# A nanobody against holo-[acyl-carrier-protein] synthase

A loop phenylalanine on the target, holo-[acyl-carrier-protein] synthase, offers a binder both a ring to lean against and a backbone to hydrogen-bond with. Beside it, helices present leucines and a second phenylalanine among charged residues.

Target sequence: MSVGIGLDLLDIDRLERALERRPHLAGRLFTDGEQAYAARRARPGQHLAARFCAKEAVTKALALDVFRPLEIEVRGGGSAEVGIMLSGEAARIAAERHLDVRVSLTHTPTTAGAVAIAHEVPAG

Starting nanobody: QVQLQESGGGLVQAGGSLRLSCTTSGFTDEIWAVSWFRQAPGEEREFVGAIMVLSDSTYYADSVKGRFTISRDNAKNTFYLQMNSLKTEDTAVYYCAASTDTVVNPRRPGSYDYWGQGTQVTVSS

Folding the sequences together gives this model.
Amino acid sequence: MSVGIGLDLLDIDRLERALERRPHLAGRLFTDGEQAYAARRARPGQHLAARFCAKEAVTKALALDVFRPLEIEVRGGGSAEVGIMLSGEAARIAAERHLDVRVSLTHTPTTAGAVAIAHEVPAG
Amino acid sequence: QVQLQESGGGLVQAGGSLRLSCTTSGFTDEIWAVSWFRQAPGEEREFVGAIMVLSDSTYYADSVKGRFTISRDNAKNTFYLQMNSLKTEDTAVYYCAASTDTVVNPRRPGSYDYWGQGTQVTVSS
Repeated sequence: MSVGIGLDLLDIDRLERALERRPHLAGRLFTDGEQAYAARRARPGQHLAARFCAKEAVTKALALDVFRPLEIEVRGGGSAEVGIMLSGEAARIAAERHLDVRVSLTHTPTTAGAVAIAHEVPAG
Repeated sequence: QVQLQESGGGLVQAGGSLRLSCTTSGFTDEIWAVSWFRQAPGEEREFVGAIMVLSDSTYYADSVKGRFTISRDNAKNTFYLQMNSLKTEDTAVYYCAASTDTVVNPRRPGSYDYWGQGTQVTVSS
């Protein structure tokens, strides 16, 4: 049984500066739901950075050839648990390979991170 | 004016090491990904490895995993390819390439809009 692992870290300031310099970047990296979630927080960039790390970690864990950040949506249910909704090509590939993904997100005041595990689910 | 300039190529004995540099200048958009490709005479251009600039995530061709490492210097707009345990089959012209597109296949040359001129690496037996 195969298990894929992905890990990513990101300086929160790097993402914040990139979003400031490129006015359309947030919409290319994050879904409306992710942006709305972050906008309700005291430091939106921190939450967006963690979600970016999750998208990278999932891409690595699923061994995807192309980074498609809008197809890897972080869904959060409050402060304790987050999940991944896959769509488009990312979802198709995961389904073909019988893979599901789980993530954990974290941060310090300066750094965001995420880990992803892709694991086989019963065929069928 | 956007420029990528490789340096550090040369002649090295098998088993040796070499570090290539790629210095970037003139970019007005954020560089999203930087990659190294190589091309031996009579062969197609081959992916070597890539770094996603925002997160420093790296990707490598199976043929170089464990031997080659991509890194960058935040202060100098410079990306490095550290090549260890070199083999004669690593002989090629090495190119760096960059993309500003957020949807990128790091392994495909077509994902990159900007290319350096290349630097020759020759590994003697």

All structures and outcomes here are computed predictions, and none comes from an experiment. Numbering is sequential along each chain rather than by an antibody scheme.

The loop phenylalanine is target Phe67, and all three binding loops (CDRs) reach it. In CDR1, Trp32 rests against it and target Leu29 and Phe52. In CDR2, Met52 touches it, while Leu54 lies against target Leu10, Arg14, Leu15 and Phe52. In CDR3, Val104 pairs with its backbone. Each variant is built from and compared with the baseline, the best design so far.

Variant 1. If leucine 54 to glutamine and aspartate 56 to tryptophan are introduced in CDR2, binding is predicted to be severely compromised. Glutamine puts a polar amide in a largely hydrophobic patch, and tryptophan cannot keep Asp56's salt bridge to target Arg14. Either could be costly, but no reliable pose emerges to show which. The baseline stays.

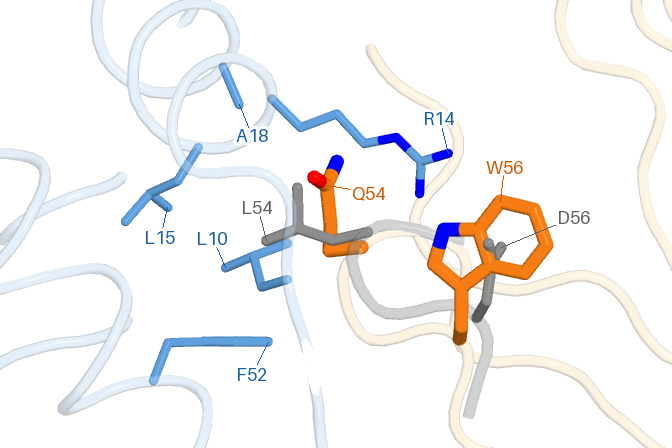
Leucine 54 to glutamine and aspartate 56 to tryptophan are overlaid on the earlier pose, with old side chains gray, new ones orange and target residues, including Leu10, Arg14 and Phe52, blue. Each close-up shows one of several predicted models, with close polar atoms joined by dashes; the text follows the consensus of the predictions, so the two can differ.

Variant 2. Built with tryptophan 32 to lysine, tyrosine 59 to lysine and valine 103 to tryptophan, one per CDR, this variant is predicted to be much the weaker binder. It cannot be placed with confidence and is dropped. Lysine plausibly suits the hydrophobic surroundings of position 32 poorly, though Tyr59's hydrogen bond to target Glu56 is also at stake.

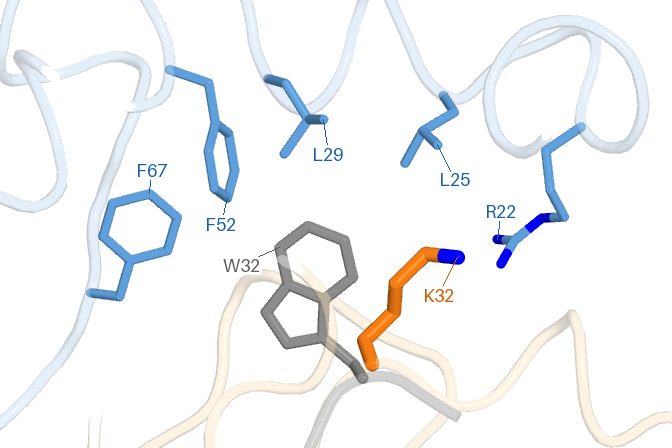
Tryptophan 32 to lysine appears with target Leu29, Phe52 and Phe67.

Variant 3. In this binder, glutamate 30 to aspartate, serine 55 to phenylalanine and asparagine 105 to glutamate sharply reduce predicted binding. The pose is uncertain, so explanations are tentative. Aspartate shortens the reach toward target Arg21, phenylalanine lacks serine's hydroxyl for bonding to target Glu56, and Glu105 brings like charge toward target Asp65. None is kept.

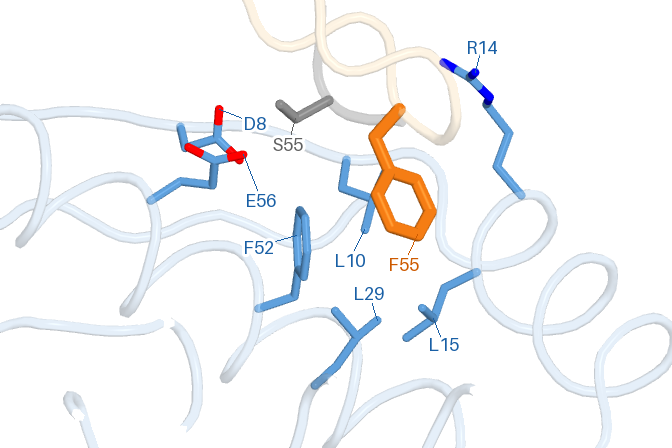
Serine 55 to phenylalanine appears with target Asp8, Phe52 and Glu56.

Variant 4. Tryptophan 32 to phenylalanine, methionine 52 to tyrosine and valine 104 to isoleucine give a large gain in predicted affinity. The smaller ring at 32 still meets target Leu29, Phe52 and Phe67. Binder Tyr52 touches target Glu56 as well as Phe67, and Ile104 preserves the backbone pairing. In CDR1, Asp29 gains salt bridges to target Arg22 and Arg28, and Thr28 a backbone hydrogen bond to Arg22. The loops may simply seat better, although no single substitution can take the credit. All three enter the baseline.

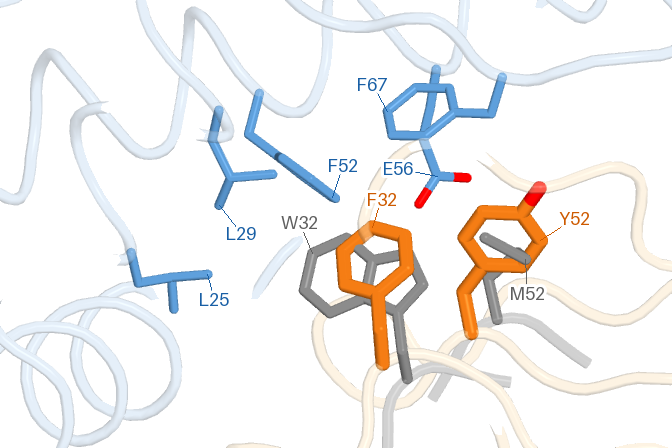
Tryptophan 32 to phenylalanine and methionine 52 to tyrosine appear with target Leu29, Phe52, Glu56 and Phe67.

Variant 5. Tyrosine 52 to histidine and leucine 54 to glutamate are expected to render the binder far less potent at binding. No dependable pose results. A likely cost is placing a carboxylate where leucine lies against target Leu15 and Phe52, though histidine may also cover target Phe67 less well. The baseline holds.

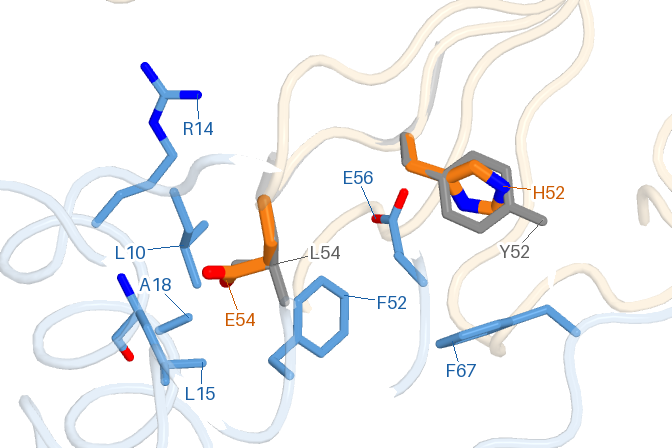
Leucine 54 to glutamate and tyrosine 52 to histidine are overlaid on the earlier pose beside target Leu15, Phe52, Glu56 and Phe67.

Variant 6. Threonine 28 to glutamate and threonine 100 to tryptophan make the modelled nanobody bind far worse. Position 28 loses its hold on target Arg22, and the backbone hydrogen bond of CDR3 position 100 moves from target Arg28 to Arg22. Binder Asp29 loses both salt bridges, and a new one from binder Asp101 to target Arg28 apparently does not compensate. Both substitutions are discarded.

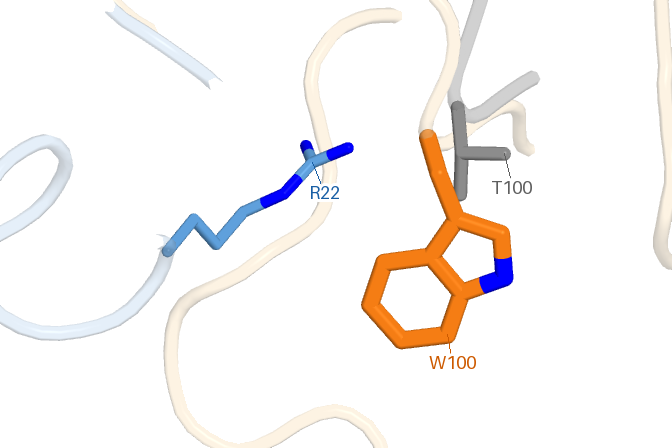
Threonine 100 to tryptophan appears with target Arg22.

Variant 7. If threonine 28 to isoleucine and glutamate 30 to isoleucine are introduced, binding is predicted to suffer. Ile28 makes no lasting contact, and Ile30 exchanges a salt bridge with target Arg21 for a backbone hydrogen bond to Arg22. Binder Asp29 turns to target Arg21, leaving Arg22 and Arg28. Reduced charge pairing may explain the decline, and the baseline stays.

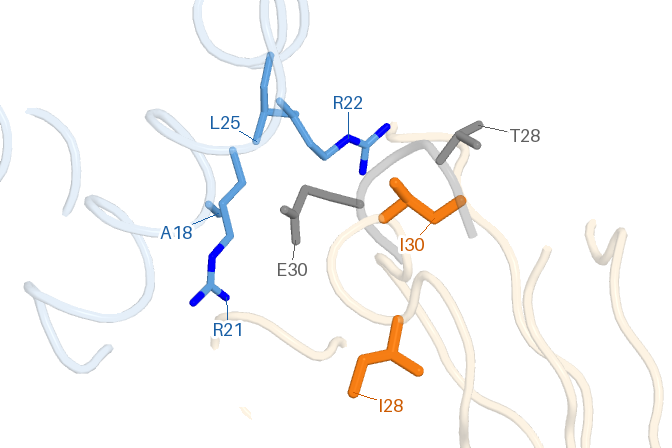
Glutamate 30 to isoleucine and threonine 28 to isoleucine appear with target Ala18, Arg21 and Arg22.

Variant 8. Built with phenylalanine 32 to tryptophan, tyrosine 52 to methionine and aspartate 101 to asparagine, this variant is computed to be a far weaker binder. Neither restored residue holds target Phe67, and Asn101 loses a faint contact with target Arg28. This suggests that Ile104 alone does not account for variant 4, though the change at 101 clouds the comparison. The variant is set aside.

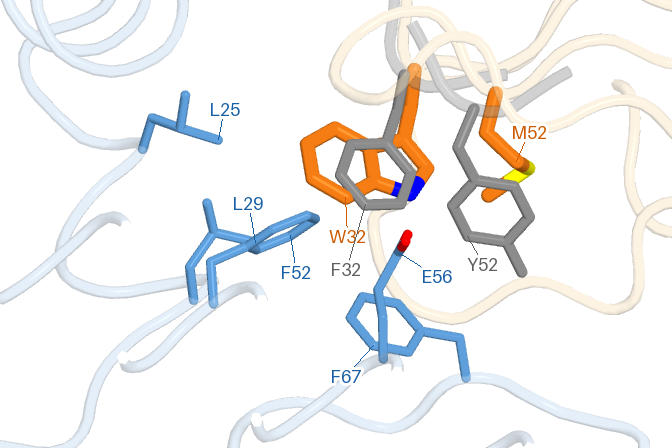
Phenylalanine 32 to tryptophan and tyrosine 52 to methionine appear with target Leu29, Phe52, Glu56 and Phe67.

Variant 9. In this binder, aspartate 29 to methionine, tyrosine 52 to phenylalanine and threonine 102 to alanine greatly reduce predicted binding. Methionine forfeits the salt bridges to target Arg22 and Arg28, and the binder's ring at 52 no longer reaches target Glu56. In CDR3, Thr102 lies against target Arg28 and Leu29 and hydrogen-bonds to the Arg28 backbone, whereas alanine only grazes them. Any of these losses could matter, and nothing is carried forward.

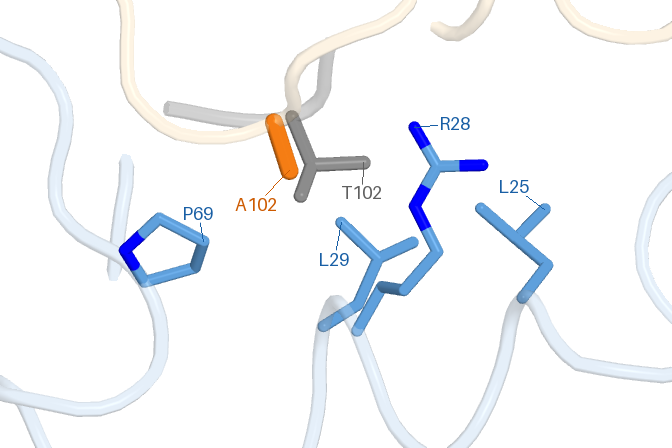
Threonine 102 to alanine appears with target Arg28, Leu29 and Pro69.

Variant 10. Threonine 100 to glutamine, threonine 102 to isoleucine and valine 103 to leucine give a large loss in computed affinity. Ile102 meets target Leu29 and Phe67, and Leu103 reaches target Pro69. However, positions 100 and 102 lose their hydrogen bonds to target Arg28, and binder Phe32 leaves target Leu29. Extra bulk in CDR3 seems to displace existing contacts, and the baseline stands.

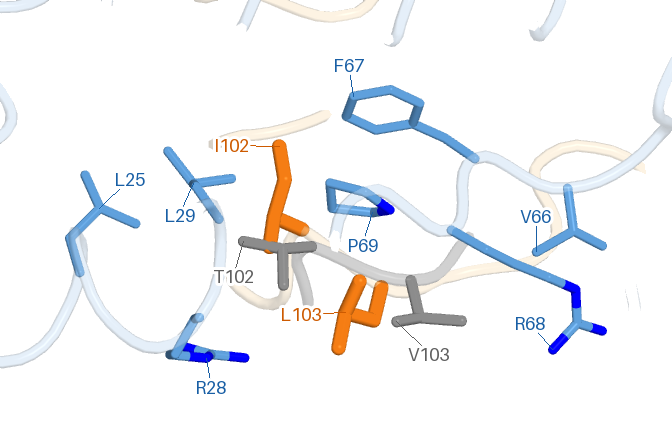
Threonine 102 to isoleucine and valine 103 to leucine appear with target Arg28, Leu29, Phe67 and Pro69.

Variant 11. Phenylalanine 32 to tyrosine and proline 106 to valine are expected to leave the nanobody far less able to bind. The ring abandons target Leu29, Phe52 and Phe67, instead touching Leu25 and hydrogen-bonding to Arg22. Its hydroxyl may be hard to bury among hydrophobic residues. Position 106 skims target Asp65 either way, though losing proline could loosen CDR3. Neither substitution is kept.

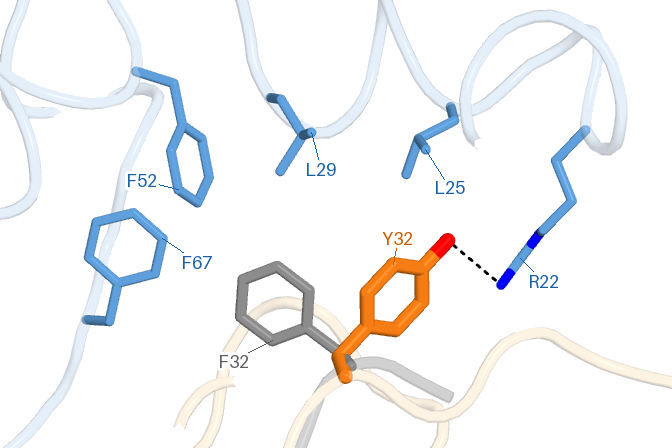
Phenylalanine 32 to tyrosine appears with target Arg22, Leu25, Leu29, Phe52 and Phe67.

Variant 12. Phenylalanine 27 to glycine and tyrosine 52 to isoleucine make the modelled nanobody bind better. Gly27 gives up a marginal contact with target Arg22, and binder Ile52 only brushes target Phe52 and Glu56, so their own contacts do not explain the gain. Glycine may let CDR1 resettle: Asp29 moves from target Arg22 and Arg28 to Arg21, and Glu30 replaces Thr28 in a backbone hydrogen bond to target Arg22. Both substitutions join the baseline.

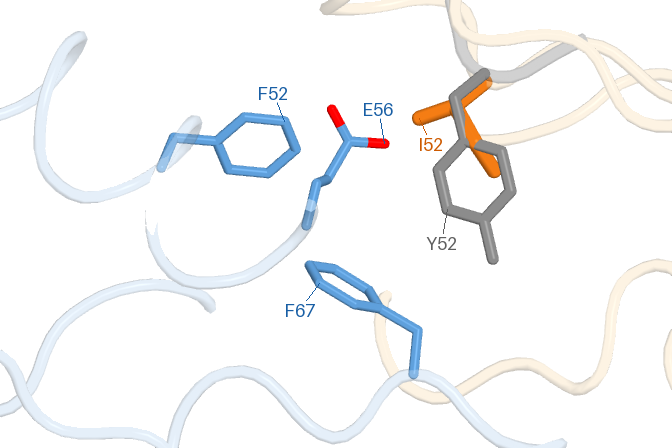
Tyrosine 52 to isoleucine appears with target Phe52, Glu56 and Phe67.

Variant 13. If phenylalanine 32 to leucine, isoleucine 104 to alanine and proline 106 to methionine are introduced, predicted binding falls steeply. Leu32 touches target Leu25 instead of the ring's three partners, and Ala104 loses the backbone pairing with target Phe67. New contacts from Met106 to target Val66 and Phe67 appear to be a poor exchange. The baseline is unchanged.

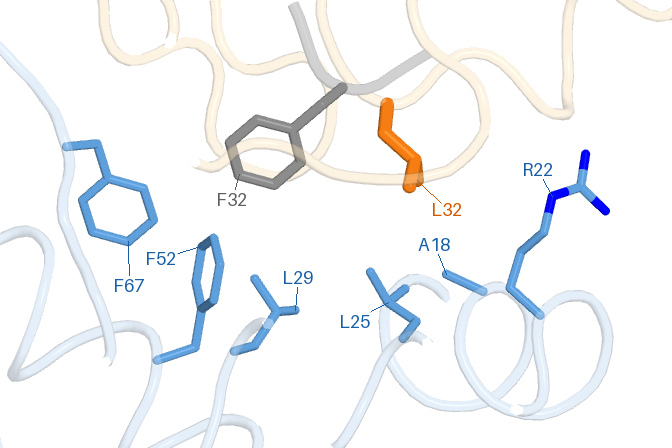
Phenylalanine 32 to leucine appears with target Leu25, Leu29, Phe52 and Phe67.

Variant 14. Built with isoleucine 31 to arginine and leucine 54 to glutamate, this variant is predicted to bind far more weakly. It has no trustworthy pose and is dropped. Ile31 has no stable contact to lose, so suspicion again falls on burying a charge at 54, although an arginine in CDR1 could also repel the target's nearby arginines.

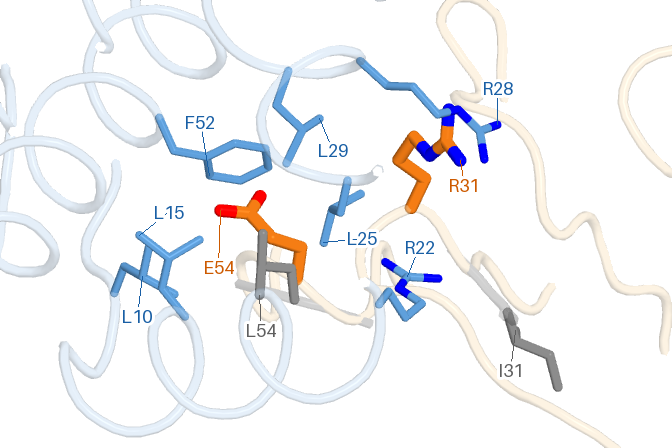
Leucine 54 to glutamate and isoleucine 31 to arginine are overlaid on the earlier pose beside target Leu10, Leu15, Arg22, Arg28 and Phe52.

Variant 15. In this binder, serine 57 to glycine, tyrosine 59 to isoleucine and isoleucine 104 to valine reduce predicted binding. Val104 keeps the backbone pairing, and position 59 loses only glancing contacts. The likelier cost is the loss of Ser57's hydrogen bonds to target Asp8 and Glu56, or of binder Asp29's salt bridge to target Arg21. The baseline remains.

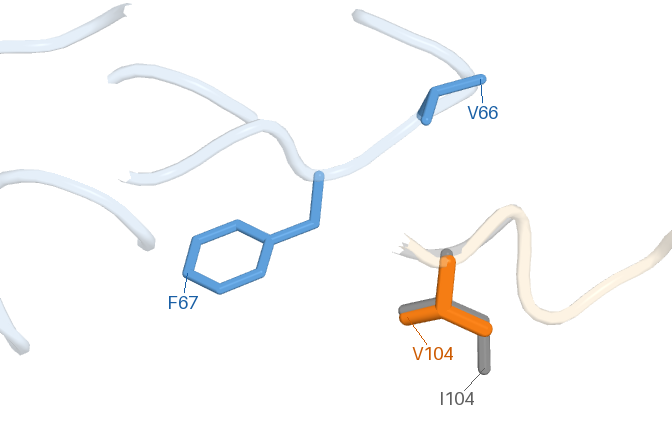
Isoleucine 104 to valine appears with target Val66 and Phe67.

Variant 16. Valine 53 to tyrosine, serine 55 to leucine and serine 57 to tyrosine give a large loss in predicted affinity. Leu55 trades a hydrogen bond to target Glu56 for added contact with Leu10 and Leu15, Tyr57 bonds to target Asp8 and Lys60, and Tyr53 finds no steady partner. Meanwhile, binder Phe32 loses both target phenylalanines, suggesting that a bulkier CDR2 shifts the whole interface. The variant is discarded.

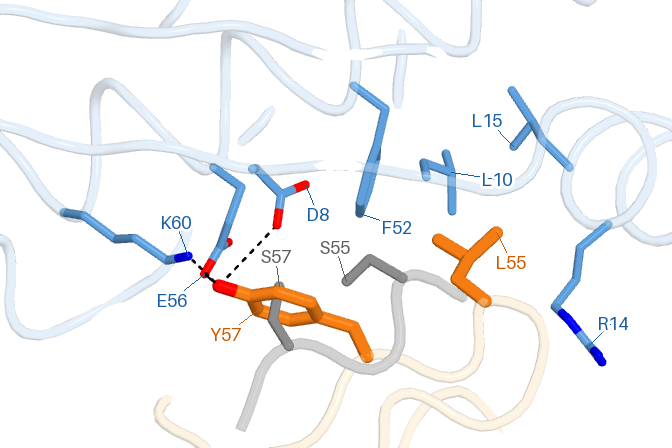
Serine 55 to leucine and serine 57 to tyrosine appear with target Asp8, Leu10, Leu15, Glu56 and Lys60.

Variant 17. Leucine 54 to phenylalanine and asparagine 105 to isoleucine are expected to render binding far weaker. Phe54 touches target Ala18 in place of leucine's four partners, perhaps because the ring does not fit among them. Ile105 keeps target Val66 but loses Asp65, and binder Phe32 parts from target Phe52. Neither substitution is adopted.

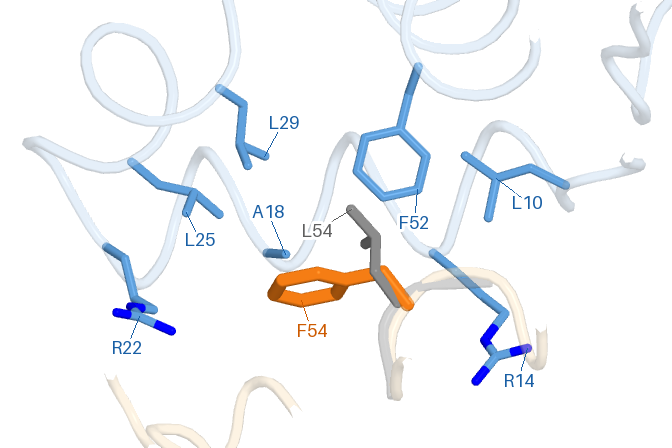
Leucine 54 to phenylalanine appears with target Leu10, Arg14, Ala18 and Phe52.

The best design overall is variant 12, which has a confidently modelled interface and is predicted to bind far better than the start. Its net substitutions are phenylalanine 27 to glycine, tryptophan 32 to phenylalanine, methionine 52 to isoleucine and valine 104 to isoleucine.

Final sequence: QVQLQESGGGLVQAGGSLRLSCTTSGGTDEIFAVSWFRQAPGEEREFVGAIIVLSDSTYYADSVKGRFTISRDNAKNTFYLQMNSLKTEDTAVYYCAASTDTVINPRRPGSYDYWGQGTQVTVSS

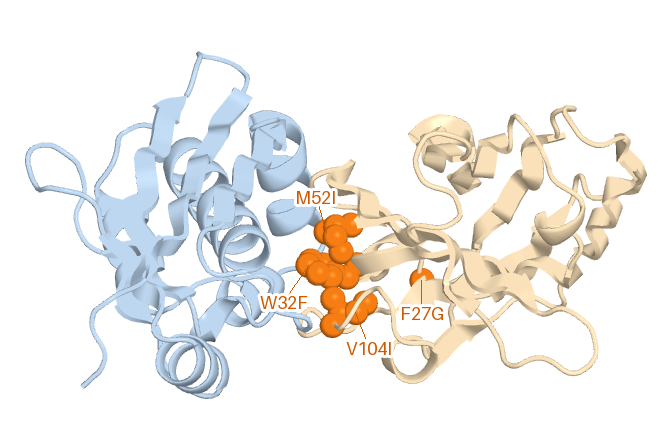
The final complex shows the target in pale blue and the binder in pale orange, with side chains that differ from the start as orange spheres.

What this target wants has to be inferred, because every variant combines substitutions. The predictions favor two hydrophobic anchors on the binder: phenylalanine at 32, against target Leu29, Phe52 and Phe67, and leucine at 54, against target Leu10, Arg14, Leu15 and Phe52. Shape appears to matter as much as hydrophobicity at both. Binder position 52 need not be aromatic, at least alongside Gly27.

Around the anchors, the predictions favor small hydrogen-bonding serines at 55 and 57 for the target's Asp8 and Glu56 region, and aspartates at 29 and 56 for target Arg21 and Arg14, respectively. In CDR3 they favor threonine at 102 beside target Arg28 and Leu29, isoleucine at 104 with its backbone paired to target Phe67, and asparagine at 105 beside target Asp65 and Val66. They disfavor polar or charged groups at either anchor, stripping CDR1 of its acids, and added bulk in CDR2 or CDR3 that wins local contacts while unseating Phe32.